Matching a minibinder to a mixed surface on methionyl-tRNA formyltransferase

A surface that sets charged loops beside exposed hydrophobic side chains asks a binder to cover the nonpolar parts without stranding the charges away from water. The site on methionyl-tRNA formyltransferase from Pseudomonadota posed this problem for a helical minibinder of 91 residues. All structures and binding effects described here were computed, and none was measured.

Target sequence: MKVLYFGNNLFSNCLTFMVNQGFSVEAVYINDVEENASIVKRICGIHKIMTHSLRPTKEELDEYIKSGVTLFVVADYGYRLPITDIKYAFNIHPSLLPKGRGPTPLTYIVDLPEFAGVSIHKITYMLDGGDILLQEQFEVGQNESISSLMVKSSLLAESLLQTLLNDLETIYESATPQQKRLATYWKQPSIERRIMSWLNDTQQFRQAIRQYGHFGILITIYEELFIVSQLEVADFKHDYKLGSIIFEDQALISVAMNGGFAVVFKSSMVLVNSAVLE

Starting binder: DDRDEARDDLIQRFRRYLAVKIKKTGGKFNPALFNFLMDIVQEVLDELEDDDDDDDDFSFEDISLEELFKLVLKKLKKRLKKITKRRTGKQ

Co-folded model of the target and the binder:
């Protein structure tokens, strides 16, 4: 079966799965610059699959269909596809649809574990709204973060994709409509939610790390704004001035906060101010 | 719709522009910085759509990559000033 794949690094195990099962992946469309899609690019390089960094035209897709492509698999793509006569087209979405339509459902699922799961649905003009093919939930533990939810979602997505592709015609014909009255749309969270102050307490930092740590939280060190993706927080009674550096070596900076201190790993610090103004 | 297509096209072109800018200033591509700035882009574009409800002349096709970059930097600088004020309570 000849396939086009549309996606990025999230769910890229699904691309590897399809290649290893003997599907002919004719090309992969990437929704981002190649530097931000390194895992998908690596998989395609190993298997000699052509990649496209621009969104497809209808004419491009029609040519692939004419050449024998019968399946579009979409996973972490985010752009609408042109309307075509493709026989099978479905998207992999990391929520229990109709709950959690939108670009970043996993950031919400950290606090809404009842909606943790993967939905595979038919592609329509409405993003995240097509008929459900398969759906399954996963459990969320007390200490999980967006990073662990990304892993669980990707592993479950591969399992569901295997089930779907083993009985594609039957499952595709038995898809069920989403109930629009139950739908929620979860927009991208405001960047303000990722900005932390040293007046925030250790619980607030732990929550921000759980929800946004993979993307990075924003904090001020040396009066400059940094994106930080690796830090720890400790409860600690102290009288230090909040925001002061209380320890530093070659690898880390420790900063006093309300109720304790942070340990910030220097290798994960990205300066925002000077790097972009040039 | 034509507005949605123009917005997606602008975003796609701006991703390439921004990646070049980040590599030029930092010597390598940094995903965390790139993704953060793209989140600001989404907020800028949302605000432009909201402010344009009374102006039928607005089109995403008319925004150059340099103009969008300037808007992103303006929003970033405004946020940096707010963060400094919130932390210290001083100017």
């Amino acid at each position: 079966m000849k396939v086009l794949y549309f996606g990025n690094n999230l769910f890229s195990n699904c691309l590897t799965f399809m290649v290893n099962q003997g599907f002919s992946v004719e090309a992969v469309y990437i929704n981002d610059v190649e530097e931000n899609a390194s895992i998908v690019k690596r998989i395609c390089g190993i298997h000699k699959i052509m990649t496209h960094s621009l969104r497809p035209t209808k004419e491009e897709l029609d040519e692939y269909i004419k050449s024998g492509v019968t399946l579009f698999v979409v996973a972490d793509y985010g752009y609408r596809l042109p309307i075509t006569d493709i026989k099978y087209a479905f998207n992999i979405h990391p929520s229990l649809l109709p709950k959690g339509r939108g670009p970043t459902p996993l950031t919400y699922i950290v606090d809404l574990p009842e909606f943790a799961g993967v939905s595979i649905h038919k592609i329509t003009y409405m993003l995240d709204g097509g008929d459900i093919l398969l759906q399954e939930q996963f459990e969320v533990g007390q200490n999980e973060s967006i990073s662990s939810l990304m892993v669980k979602s990707s592993l479950l997505a591969e399992s569901l994709l295997q089930t779907l592709l083993n009985d594609l015609e039957t499952i595709y014909e038995s898809a069920t409509p989403q109930q629009k009255r139950l739908a929620t749309y979860w927009k991208q969270p405001s960047i303000e939610r990722r900005i932390m102050s040293w007046l925030n307490d250790t619980q607030q930092f732990r929550q921000a790390i759980r929800q946004y740590g993979h993307f990075g939280i924003l904090i001020t060190i040396y009066e400059e704004l940094f994106i930080v993706s690796q830090l720890e927080v400790a409860d600690f009674k102290h009288d230090y001035k909040l925001g002061s550096i209380i320890f530093e070596d070659q690898a880390l900076i420790s900063v006093a906060m309300n109720g304790g201190f942070a340990v910030v790993f220097k290798s994960s610090m990205v300066l925002v101010n000077s790097a972009v103004l040039e | 719709d034509d507005r949605d297509e123009a917005r997606d096209d602008l975003i796609q072109r701006f991703r390439r522009y921004l990646a070049v800018k980040i590599k030029k200033t930092g010597g390598k591509f940094n995903p965390a910085l790139f993704n953060f700035l793209m989140d600001i882009v989404q907020e800028v574009l949302d605000e432009l759509e909201d402010d344009d409800d009374d102006d039928d002349d607005f089109s995403f096709e008319d925004i150059s990559l340099e103009e969008l970059f300037k808007l992103v930097l303006k929003k970033l600088k405004k946020r940096l000033k707010k963060i400094t004020k919130r932390r210290t309570g001083k100017q």

Each design carried three binder mutations and was compared with the reference, the best design up to that point.

The first design, with asparagine in place of Arg15, histidine in place of Leu33 and tryptophan in place of Arg79, ranked level with the starting binder. Salt bridges to target Asp32 and Glu192 disappeared, while the histidine touched target Val272 instead of Val276. The tryptophan lay against target Ile191 and Ile195, perhaps offsetting the lost charge pairs.

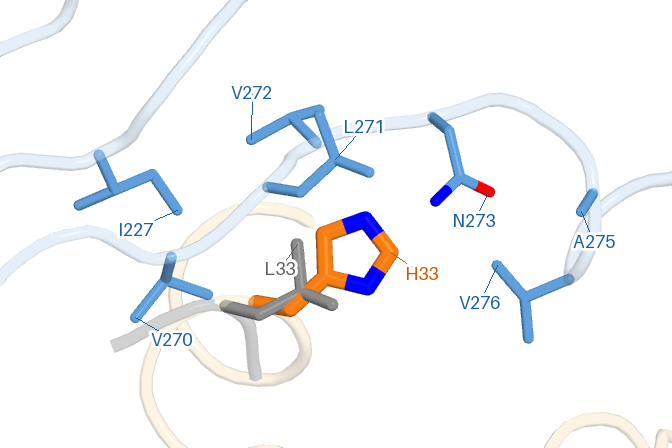
Histidine in place of Leu33 near target Val270, Val272 and Val276, with the old side chain gray, the new one orange and target residues blue. Throughout, dashed lines are the polar contacts of just the one model drawn; the text goes by what most predictions agree on, which may be fewer bonds.

With valine in place of Phe34, leucine in place of Ile40 and glutamate in place of Ile83, the modelled interface deteriorated. The first two positions kept their partners. Binder Ile83 had rested on target Ile195 and Leu225, whereas glutamate only grazed target Met196 and Ser197, suggesting that a carboxylate suited this nonpolar patch poorly.

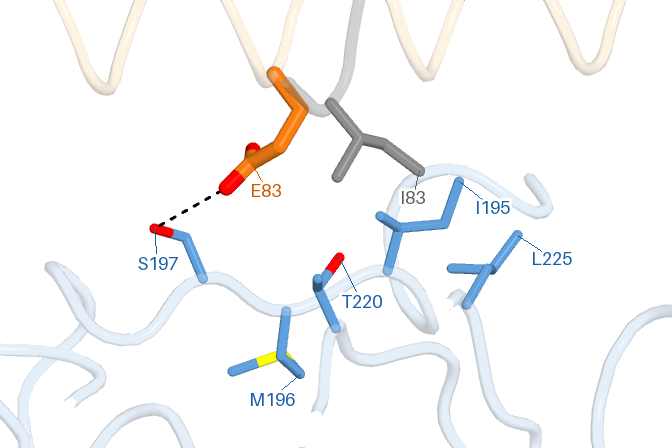
Glutamate in place of Ile83, with target Ile195, Met196, Ser197 and Leu225.

Serine in place of Asp9, methionine in place of Leu37 and isoleucine in place of Leu73 came out behind in the prediction. Serine could not maintain the salt bridge to target Arg55. Both new hydrophobic residues touched target Leu277 but lost target Val276, so either region could have been responsible.

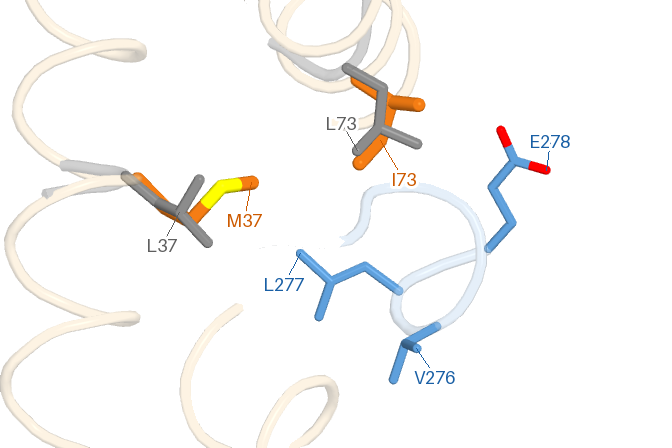
Isoleucine in place of Leu73 and methionine in place of Leu37, beside target Val276 and Leu277.

A design with lysine in place of Glu5, methionine in place of Lys21 and methionine in place of Ile83 ranked worse. Binder Met83 preserved the isoleucine's contacts, and position 21 had no lasting partner before or after. The likeliest cause was the charge reversal at position 5, which removed a salt bridge to target Arg55.

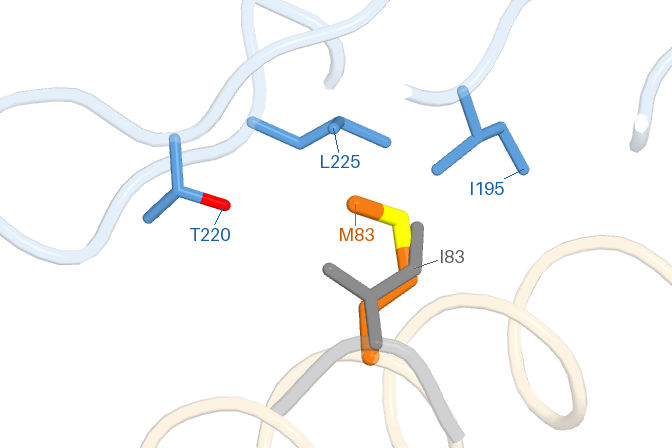
Methionine in place of Ile83, with target Ile195, Thr220 and Leu225.

Glutamate in place of Asp9, leucine in place of Phe34 and tryptophan in place of Glu43 ranked far worse. The original residues had engaged target Arg55, Val33 and Ile191, respectively. The altered binder could not be placed reliably on the target, leaving no new contacts to explain the result.

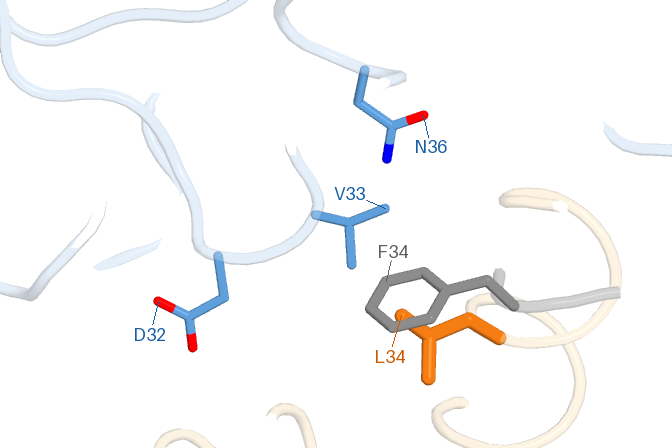
Leucine in place of Phe34, with target Asp32, Val33 and Asn36.

Tyrosine in place of Phe29, methionine in place of Phe36 and valine in place of Leu76 made the modelled interface deteriorate. The tyrosine met target Glu34 instead of Val33, Glu35 and Asn36. Both other positions lost target Val272, consistent with smaller side chains covering the hydrophobic surface less fully.

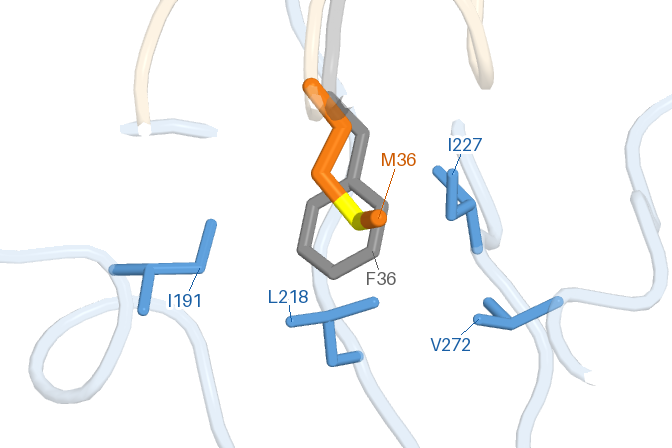
Methionine in place of Phe36, among target Ile191, Leu218, Ile227 and Val272.

The design with glutamine in place of Arg16, lysine in place of Ala32 and isoleucine in place of Arg79 came out ahead in the prediction. Glutamine gave up a hydrogen bond to the backbone of target Ser53, but lysine reached the backbone of target His214. Isoleucine traded the salt bridge with target Glu192 for contact with target Ile191 and Ile195, plausibly a better chemical match, although no mutation was tested alone. All three were carried forward in the new reference.

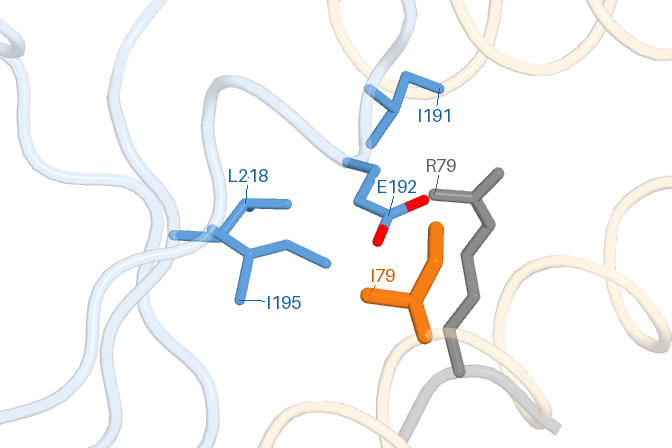
Isoleucine in place of Arg79, with target Ile191, Glu192 and Ile195.

Glycine in place of Asp1, valine in place of Pro31 and glutamine in place of Lys77 left the ranking essentially unchanged, and the reference stood. A backbone hydrogen bond from the binder to target Tyr125 was lost, valine gained contact with target Glu35, and position 77 still had no steady partner.

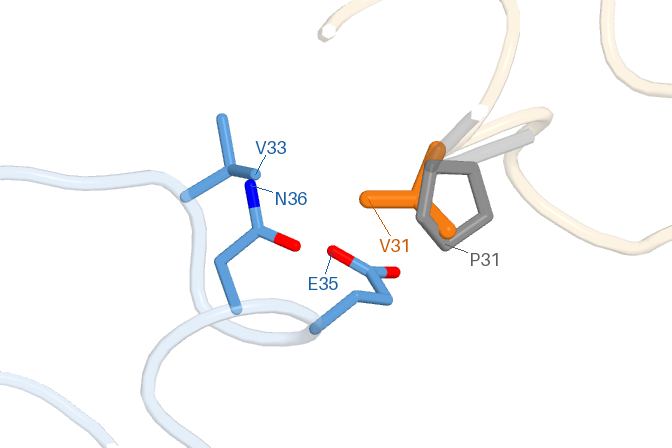
Valine in place of Pro31, near target Val33, Glu35 and Asn36.

Arginine in place of Asp8, histidine in place of Phe29 and asparagine in place of Leu76 came out far behind in the prediction. The aspartate had hydrogen-bonded to the backbone of target Arg80; arginine instead brought a like charge near that residue. Histidine lost the target loop around Val33, and asparagine only brushed target Val272 and Leu277. Repulsion and lost packing may have compounded each other.

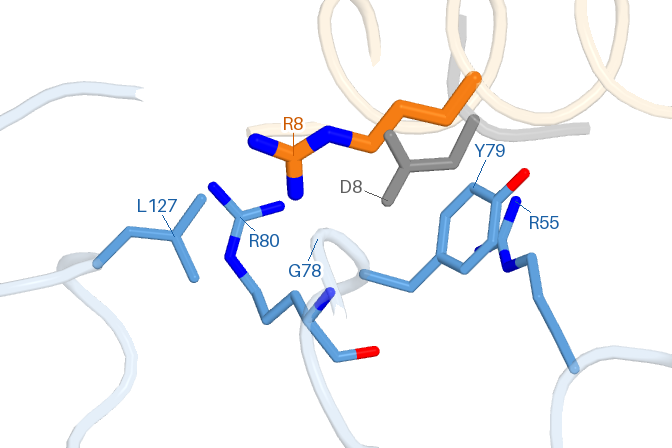
Arginine in place of Asp8, with target Arg55, Tyr79 and Arg80.

With isoleucine in place of Gln12, isoleucine in place of Asn30 and threonine in place of Lys32, the modelled interface held steady, and the mutations were not kept. Hydrogen bonds to the target backbone at Arg55 and His214 gave way to packing against target Tyr79 and Ile227, apparently an even exchange. Position 30 remained on target Val270.

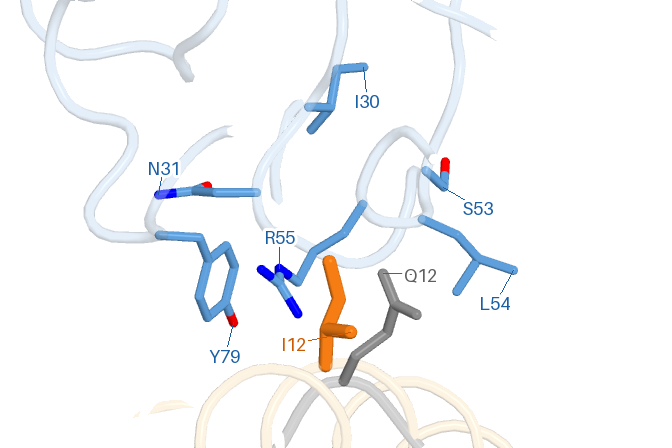
Isoleucine in place of Gln12, beside target Leu54, Arg55 and Tyr79.

Alanine in place of Asp4, lysine in place of Arg15 and isoleucine in place of Lys82 ranked better, and this design became the reference. Salt bridges to target Arg80, Asp32 and Glu192 were lost, though each position still touched its partner. The isoleucine also reached target Ile195. Added nonpolar contact may have outweighed the ion pairs, which often contribute little when exposed to water, but the three effects could not be separated.

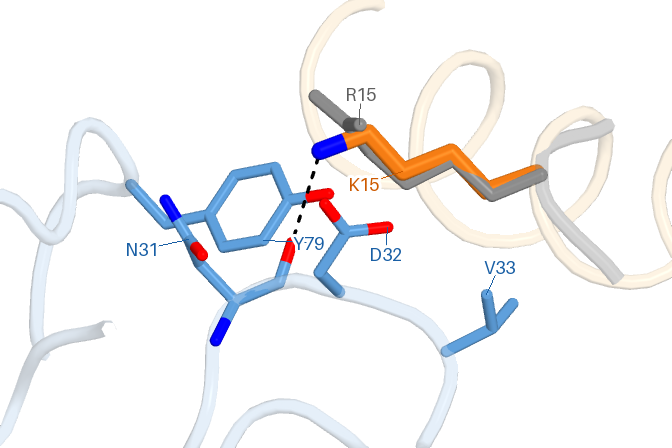
Lysine in place of Arg15, with target Asn31, Asp32 and Tyr79.

Combining phenylalanine in place of Lys23, aspartate in place of Glu43 and glutamate in place of Arg86 gave a design that ranked worse. Salt bridges to target Glu35 and Glu192 vanished, as did the arginine's hydrogen bond to the backbone of target Ile195. The aspartate kept its hold on target Ile191 but sat close to target Glu192, possibly adding repulsion.

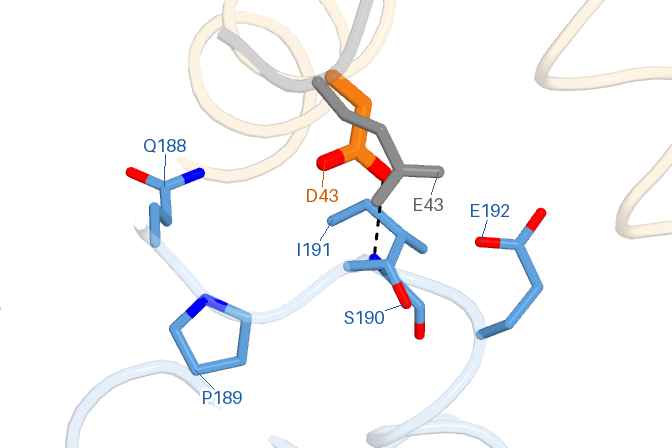
Aspartate in place of Glu43, near target Ser190, Ile191 and Glu192.

Arginine in place of Leu33, glutamine in place of Asn35 and aspartate in place of Glu43 fell behind in the prediction. Position 33 left target Val276 for target Val270 and the backbone of Leu271, while the other two kept their hydrogen bonds. Histidine at position 33 had lost the same contact in a design that ranked level, so the arginine's charge or the shorter aspartate may have mattered more. The contacts did not settle this.

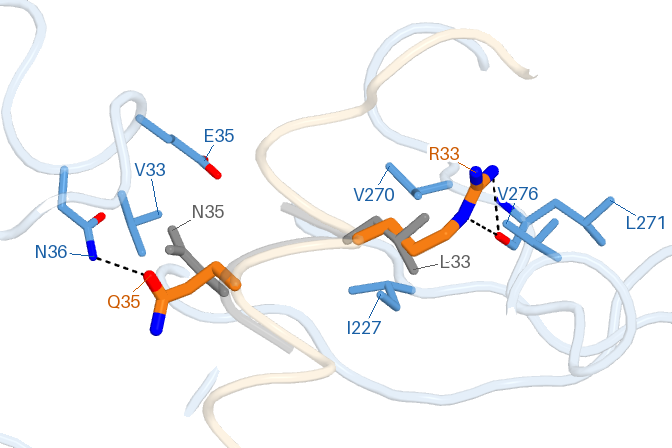
Arginine in place of Leu33 and glutamine in place of Asn35, with target Asn36, Val270, Leu271 and Val276.

Leucine in place of Thr25, leucine in place of Phe36 and asparagine in place of Gln42 ranked about the same as the reference and were not adopted. Binder Leu25 exchanged a hydrogen bond to the backbone of target Ala275 for contact with target Val276. Binder Leu36 lost target Val272 but still covered target Leu218 and Ile227, suggesting that the aromatic ring was not essential. Position 42 stayed peripheral.

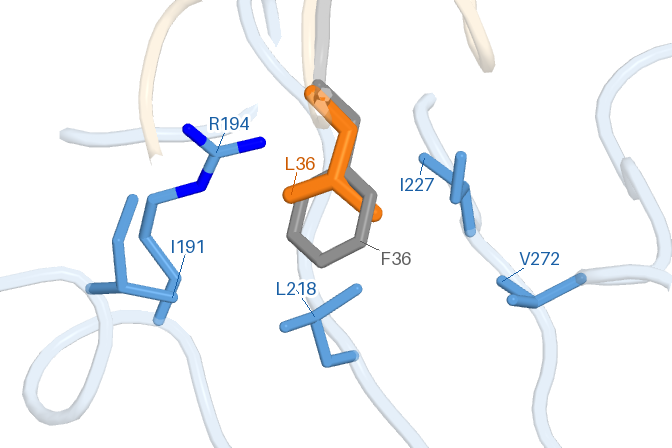
Leucine in place of Phe36, with target Leu218, Ile227 and Val272.

The best design overall carried six new residues: Ala4, Lys15, Gln16, Lys32, Ile79 and Ile82. It ranked better than the starting binder, and its interface was predicted with confidence.

Final binder: DDRAEARDDLIQRFKQYLAVKIKKTGGKFNPKLFNFLMDIVQEVLDELEDDDDDDDDFSFEDISLEELFKLVLKKLKKILKIITKRRTGKQ

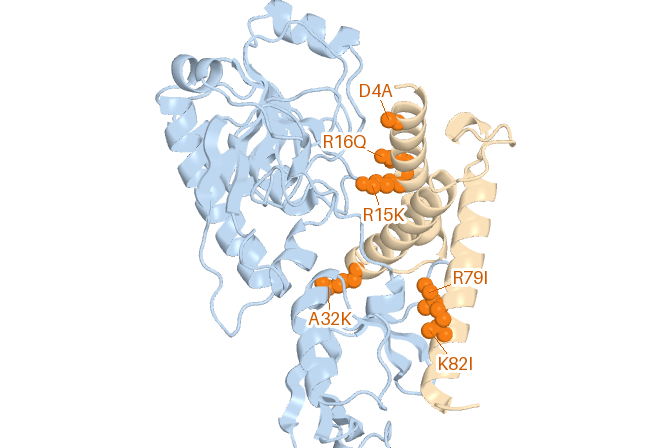
The final complex, with the target pale blue, the binder pale orange and the side chains that differ from the start as orange spheres.

The predictions favored nonpolar side chains at binder positions 79, 82 and 83, covering target Ile191, Ile195 and Leu225; both improvements added an isoleucine here. They also favored keeping hydrophobic bulk at binder positions 29, 36 and 76, facing target Val33, Leu218 and Val272, respectively. Among polar contacts, the preferred designs kept acids at binder positions 5, 8 and 9 near target Arg55 and Arg80, binder Glu43 at the backbone of target Ile191, and binder Arg86 against target Glu192. Several other salt bridges appeared expendable.

Because mutations came in groups, these preferences remained inferences. On that basis, the predictions argued against positive charge facing target Arg55 and Arg80, an acid at binder position 86, aspartate or tryptophan at position 43, and polar side chains at positions 76 and 83.